Q: The target is cingulin from Streptococcus sanguinis, possibly a single domain of it: MLDRKERQKLDDAHDLRLKQFFRAEVILDSRMEEFEQHSHGLMEKVMEAFRAVPDASASPYLYKLEENLHDYRKEYNGMIDDILEQRYHENRSYYQKLDEK

The starting binder is a nanobody: QVQLVESGGGSVQAGGSLRLSCAASGTTLFILAMGWFRQAPGKEREGVAALFTDDGETYYADSVKGRFTVSLDNAKNTVYLQMNSLKPEDTALYYCAAGPLFVGDLLSPDEYEYWGQGTQVTVSA

Structure prediction before any mutation:
Amino acid sequence: MLDRKERQKLDDAHDLRLKQFFRAEVILDSRMEEFEQHSHGLMEKVMEAFRAVPDASASPYLYKLEENLHDYRKEYNGMIDDILEQRYHENRSYYQKLDEK
Amino acid sequence: QVQLVESGGGSVQAGGSLRLSCAASGTTLFILAMGWFRQAPGKEREGVAALFTDDGETYYADSVKGRFTVSLDNAKNTVYLQMNSLKPEDTALYYCAAGPLFVGDLLSPDEYEYWGQGTQVTVSA
């Protein structure tokens, strides 16, 4: 069905795509974690700054920071789900190509 | 969500230079690849130049190697395409593209989720 060179090309392409999905997952995890830590740090700094200003409220700024963090977490979750779905389709496509003819 | 806005297109004589810019906004933290594509009338959209946003590794179509340079300003989430030694064959509508997911061929338009509206480049003989 496939000769040795054709099979090797198919396997190499499959392996590369799987490595690329893993690379994307690792990068996204790292960026989301750093962003969460940065966002919580900003919230703490806002709360500290407003302790010295009794006539002002921190709540509008804290709300915006939390909303932004929520939006990023939702996007991150969607991208992780997309990676898992694409990995599933890549594996399925690969095994279908092995079985053709 | 990501929005892409291209600028810098225009008309130039053969041998001239142009620099295209593409500013990304929105949830740009998760953009893993950015690239430039072009489409001439009656032809399919083709990849011109692209890069990974994490390490800046670049890829070019054979037709533009040595003449075009793609680069990224991470601080501004802006990708540039420096086009030198322009030829009439480079005339096209140039698109910026960005992908939140990595895939195997950065010069394939099928791999990109987000697209700009395009900027026209016209090179006269």

Where do they meet?

A: On a helical surface of the target. Numbering runs sequentially along each chain, with no antibody scheme. In the binder's CDR1, L29, F30 and L32 cover a largely hydrophobic patch that includes target L28, F35, Y72 and M79. In CDR2, D54 and D55 form salt bridges with target R23, while CDR3 reaches target Q20, E75 and M79. All structures and binding effects here are computed from a model's assessment of the interface, not measured.

Q: What does the first step, F30->L/Y114->K, do?

A: Predicted affinity falls. Binder F30 nestles among target L28, M32, Y72, E75, Y76 and M79, and Y114 in CDR3 hydrogen-bonds to target E75. The variant cannot be placed reliably. Leucine may underfill the ring's space, but either mutation could be responsible.

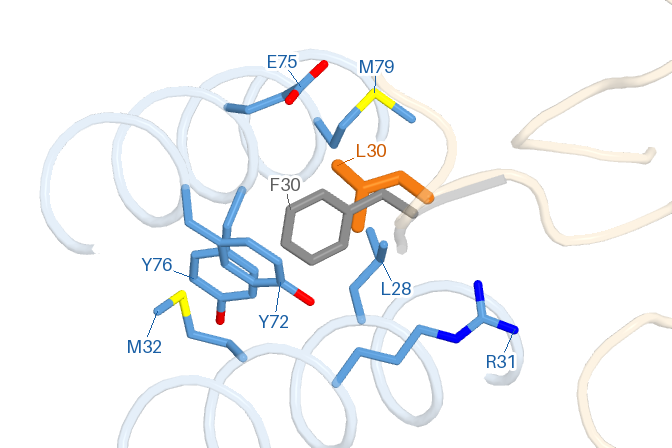
F30->L among target L28, M32, Y72, Y76 and M79, with the old side chain gray, the new one orange and target residues blue. Only one of the repeated predictions is pictured each time, with dashes for its possible hydrogen bonds; the discussion ignores those that don't recur across predictions.

Q: And P100->V/G104->D, both in CDR3?

A: The predicted effect is negative. In the incumbent, the best design so far, P100 rests on target M79 and the G104 backbone hydrogen-bonds to target Q20. Replacing a proline and a glycine could reshape the loop, though there is no dependable pose to show it.

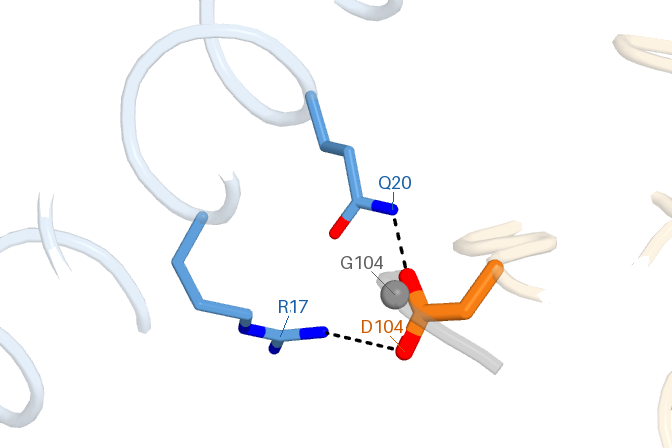
G104->D beside target R17 and Q20.

Q: How about I31->T/F52->H?

A: Predicted binding is about level, so the incumbent stays. Binder position 31 keeps its backbone hydrogen bond to target R31. In CDR2, histidine gives up F52's contact with target R23. Elsewhere, binder F102 settles against target R23 and I27 while P100 leaves target M79, so gains and losses may cancel.

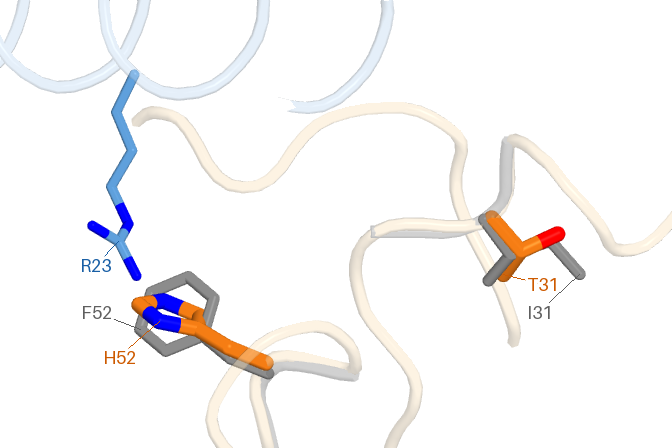
I31->T/F52->H with target R23.

Q: What comes of F52->E/G104->T?

A: The variant is less likely to bind, by the model. F52 lies against target R23 and G104 bonds to target Q20. A glutamate near arginine looks attractive, but no credible complex emerges to support that pairing.

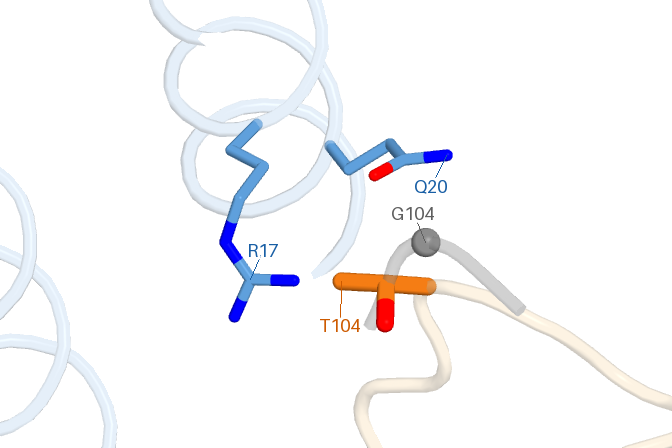
G104->T near target R17 and Q20.

Q: And G26->R/F102->M?

A: This pair is predicted to diminish binding. G26 in CDR1 only grazes target Y72, and F102 in CDR3 brushes target Q20, F21 and A24. The variant's placement is uncertain, and such light contacts do not explain the loss.

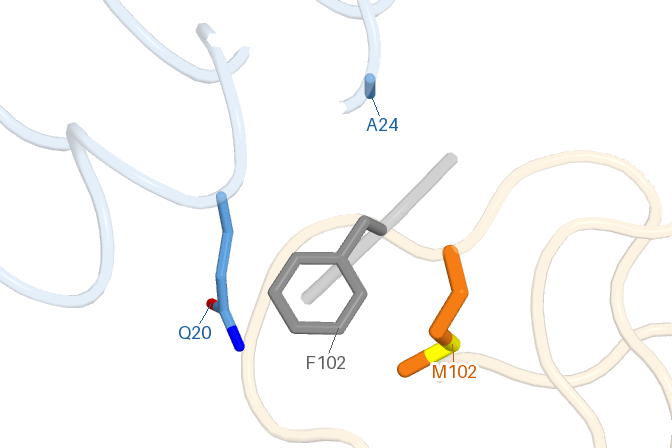
F102->M near target Q20 and A24.

Q: What about F30->L/G104->R?

A: Predicted affinity drops, and the model finds no convincing pose. The mutations affect F30's broad packing and the residue bonded to target Q20. Both steps containing F30->L lose, which suggests that the ring matters, although neither isolates it.

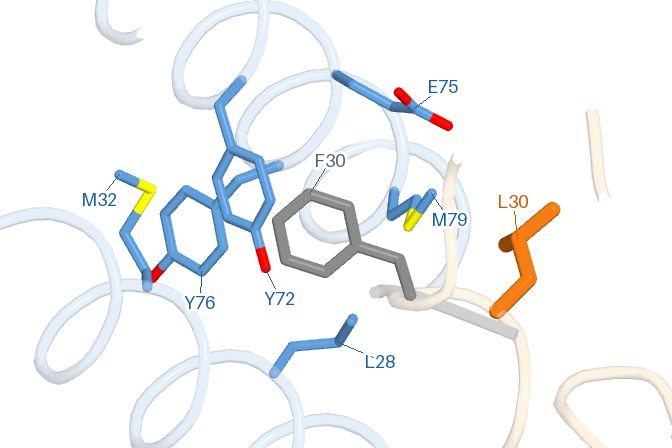
F30->L with target L28, M32, Y72, E75, Y76 and M79.

Q: How does F52->D/T53->Y in CDR2 fare?

A: Its predicted effect is negative. F52 contacts target R23, and T53 sits just within reach of target R31. The new contacts cannot be read with confidence. Tyrosine may crowd the site, or an acid may suit position 52 poorly.

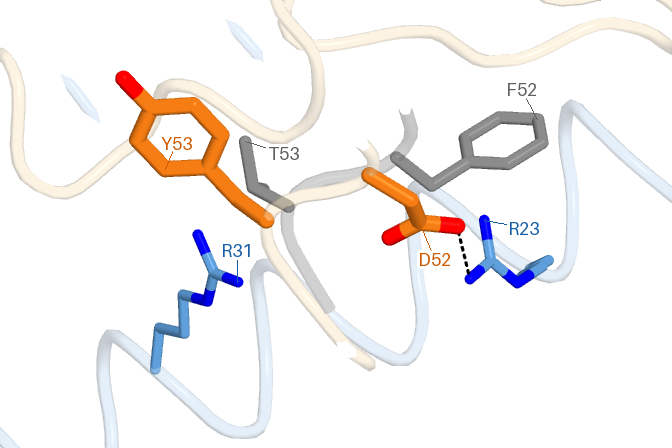
F52->D/T53->Y beside target R23 and R31.

Q: What happens with T27->R/F102->V?

A: Predicted affinity rises, and this becomes the incumbent. Binder T27 in CDR1 simply leans on target Y72. Arginine keeps that contact and adds salt bridges to target D71 and E75. V102 has no consistent contact where phenylalanine had faint ones. The charge pairing is the likelier cause, though the two mutations are not separated.

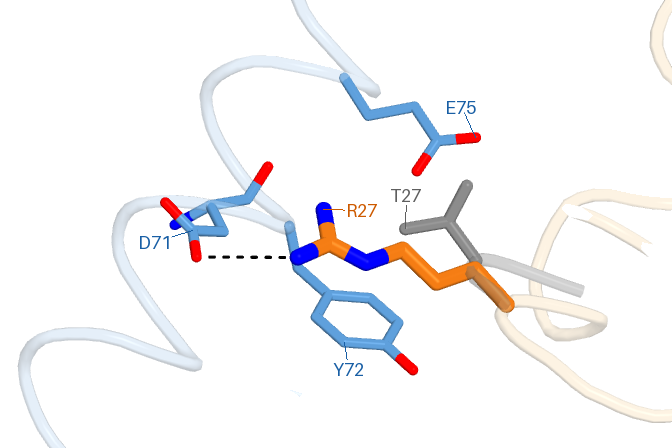
T27->R with target D71, Y72 and E75.

Q: From there, what does R27->K/I31->R do?

A: It is predicted to diminish binding sharply. Binder R27 bridges target D71 and E75, and the I31 backbone bonds to target R31; the variant has no trustworthy pose. Lysine may span the two acids less well, and the new arginine may be repelled by target R31.

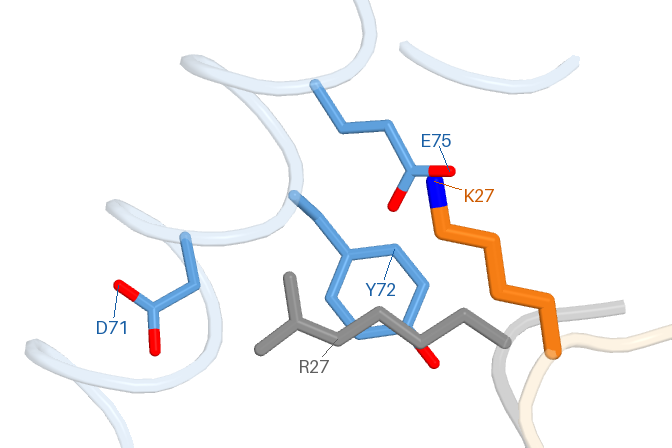
R27->K, overlaid on the earlier design's pose, with target D71, Y72 and E75.

Q: And D54->R/L101->Y?

A: By the model, this variant is far less likely to bind. D54 pairs with target R23 and touches target I27, while L101 in CDR3 lies against target D82 and I83. No reliable complex results. Reversing the charge plausibly turns attraction into repulsion, and tyrosine may also fit poorly.

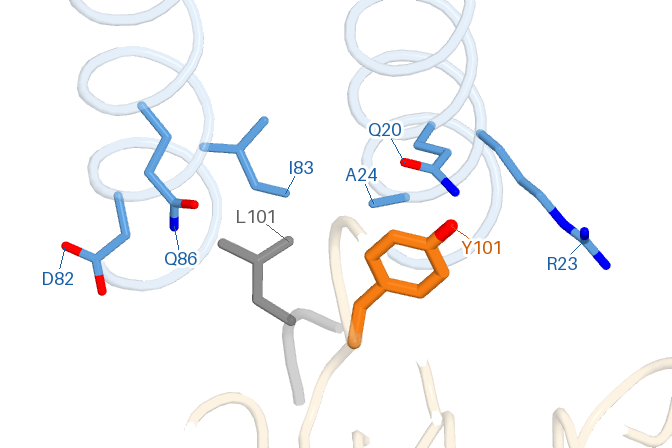
L101->Y among target Q20, R23, A24, D82, I83 and Q86.

Q: What does F52->N do alone?

A: Predicted affinity is essentially unchanged, and the mutation is not kept. Asparagine rests against target R23 as phenylalanine does, so this position seems not to need an aromatic ring.

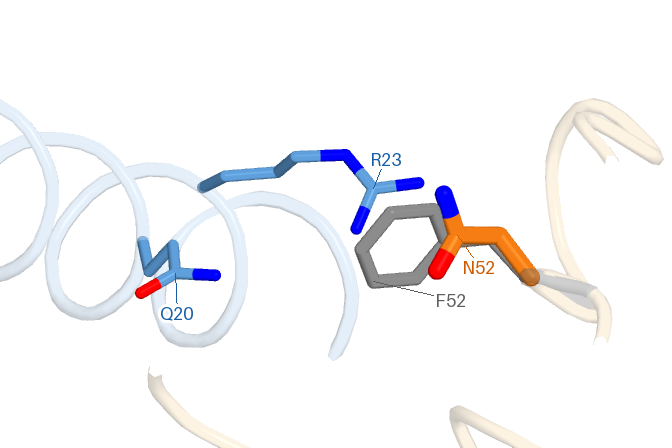
F52->N near target Q20 and R23.

Q: And G104->W alone?

A: The predicted effect is neutral, so glycine stays. Tryptophan trades the backbone bond to target Q20 for packing against target R17 and F21. Binder R27 also loses packing with target D71, and V103 with target Q20. Since so large a residue is tolerated, bulk alone at 104 is unlikely to explain the earlier losses.

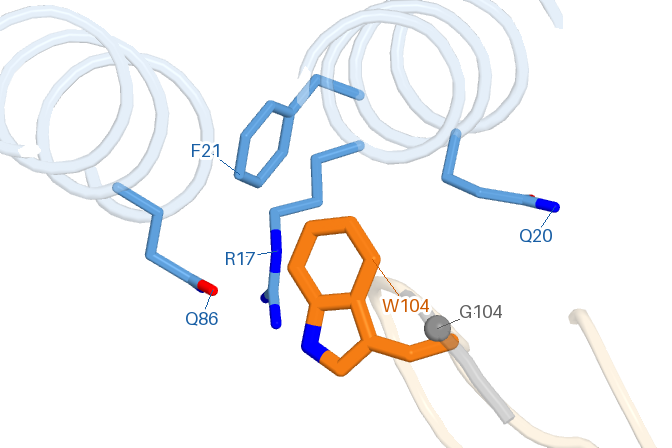
G104->W with target R17, Q20, F21 and Q86.

Q: How about P100->K?

A: It is predicted to boost binding and joins the incumbent. By now P100 only skims target M79. Lysine lies along that methionine and forms a salt bridge with target E75. Its hydrocarbon stem and charged tip appear well matched to a hydrophobic residue beside an acid, and here the credit belongs to one mutation.

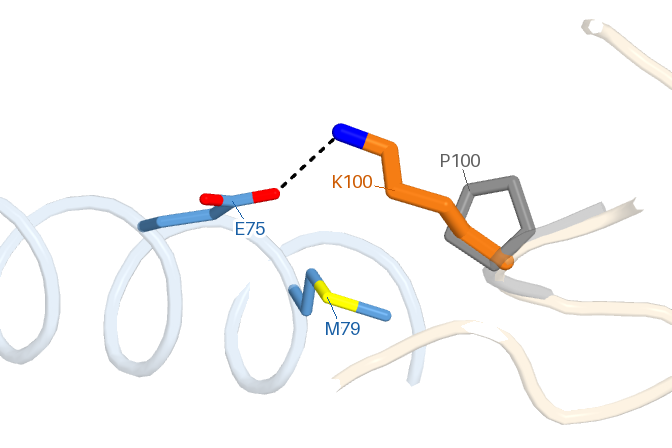
P100->K beside target E75 and M79.

Q: What follows from R27->T/L32->F?

A: Predicted affinity falls steeply. Threonine keeps the contact with target Y72 but loses the salt bridge to target E75. F32 retains leucine's contacts with target A24, I27 and L28 and adds target R31, while binder F30 loses target M32. The missing charge, crowding by the larger ring, or both could be responsible.

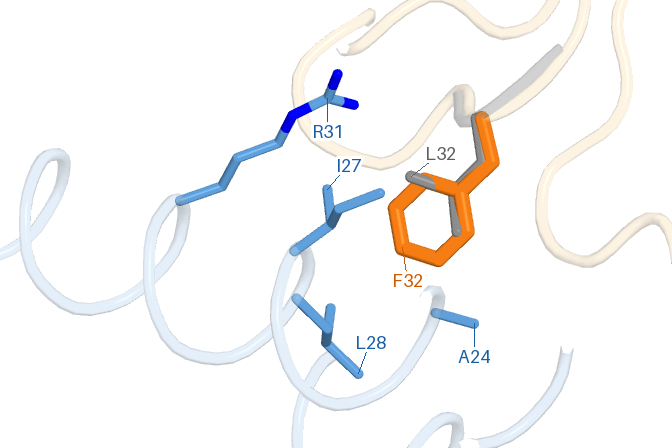
L32->F among target A24, I27, L28 and R31.

Q: And L106->P/E111->N, in CDR3?

A: The predicted effect is positive, and both are carried forward. L106 scarcely reaches target Q20, and E111, P106 and N111 have no lasting target contact. Nearby, binder V103 shifts from target Q20 to R17 and G104 regains its backbone bond to Q20, although F30 loses packing with target M32. The benefit may be indirect, through loop shape.

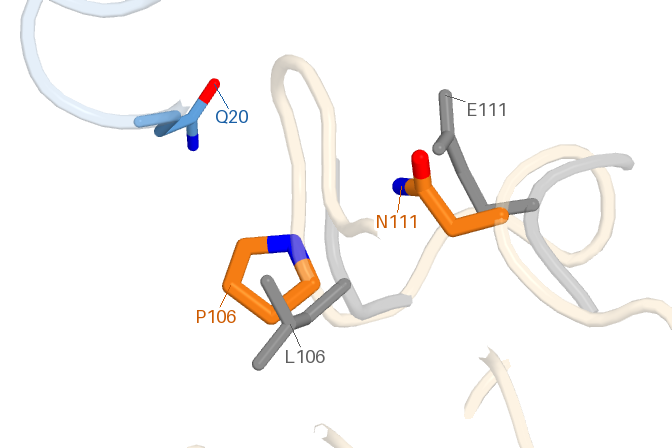
L106->P/E111->N with target Q20.

Q: What does L29->I/D55->N do?

A: The model makes it more likely to bind, so it becomes the incumbent. I29 keeps leucine's backbone bond to target R31 and its packing with target R31, F35 and Y72. N55 hydrogen-bonds to target R23 in place of a salt bridge. Binder V103 recovers target Q20, while F30 loses target L28. These contacts do not clearly explain the gain.

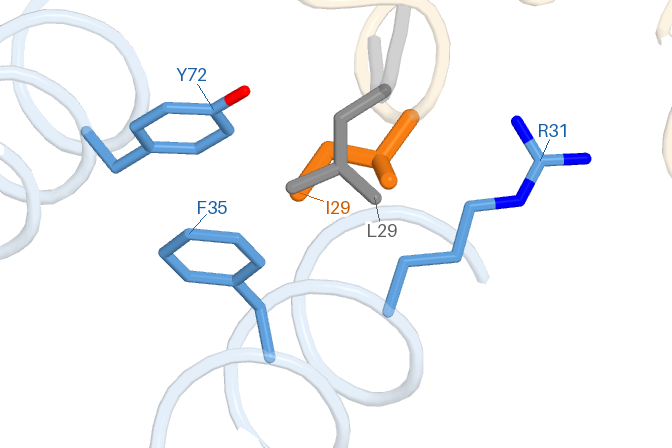
L29->I with target R31, F35 and Y72.

Q: Which design is best overall?

A: This incumbent, which carries T27->R/L29->I/D55->N/P100->K/F102->V/L106->P/E111->N. Its predicted binding is far better than the starting design's, and its interface is modelled with confidence.

Its sequence is: QVQLVESGGGSVQAGGSLRLSCAASGRTIFILAMGWFRQAPGKEREGVAALFTDNGETYYADSVKGRFTVSLDNAKNTVYLQMNSLKPEDTALYYCAAGKLVVGDPLSPDNYEYWGQGTQVTVSA

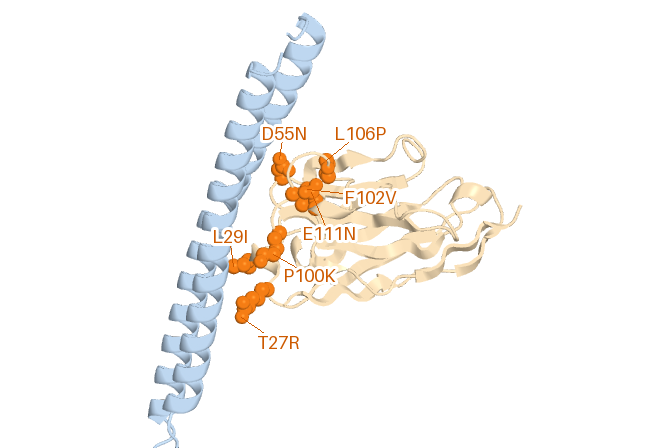
The final complex, with the target pale blue, the binder pale orange and side chains that differ from the start as orange spheres.

Q: So what does this target want from a binder?

A: The predictions favor a hydrophobic CDR1 core with complementary charges around it. In the final complex, binder F30 sits among target M32, Y72, Y76 and M79, flanked by aliphatic I29 and L32. Long, positive side chains suit the target's acids, with binder R27 reaching D71 and E75 and K100 reaching E75. Only K100's gain is shown in isolation.

Target R23 is met by acidic or polar groups from binder D54, N55 and E57. Target R31 bonds to the binder's backbone at 29, 31 and 53. In CDR3, L101 covers target F21 and I83, V103 covers target R17, Q20 and F21, and G104 bonds to target Q20. Binder positions 52 and 104 tolerate some variety.

The predictions disfavor shrinking binder F30, replacing R27, enlarging L32, T53 or L101, putting an acid at 52, and placing arginine at 31 or 54 near the target's own arginines. Each of those warnings comes from paired mutations, so the blame on any one residue is an inference.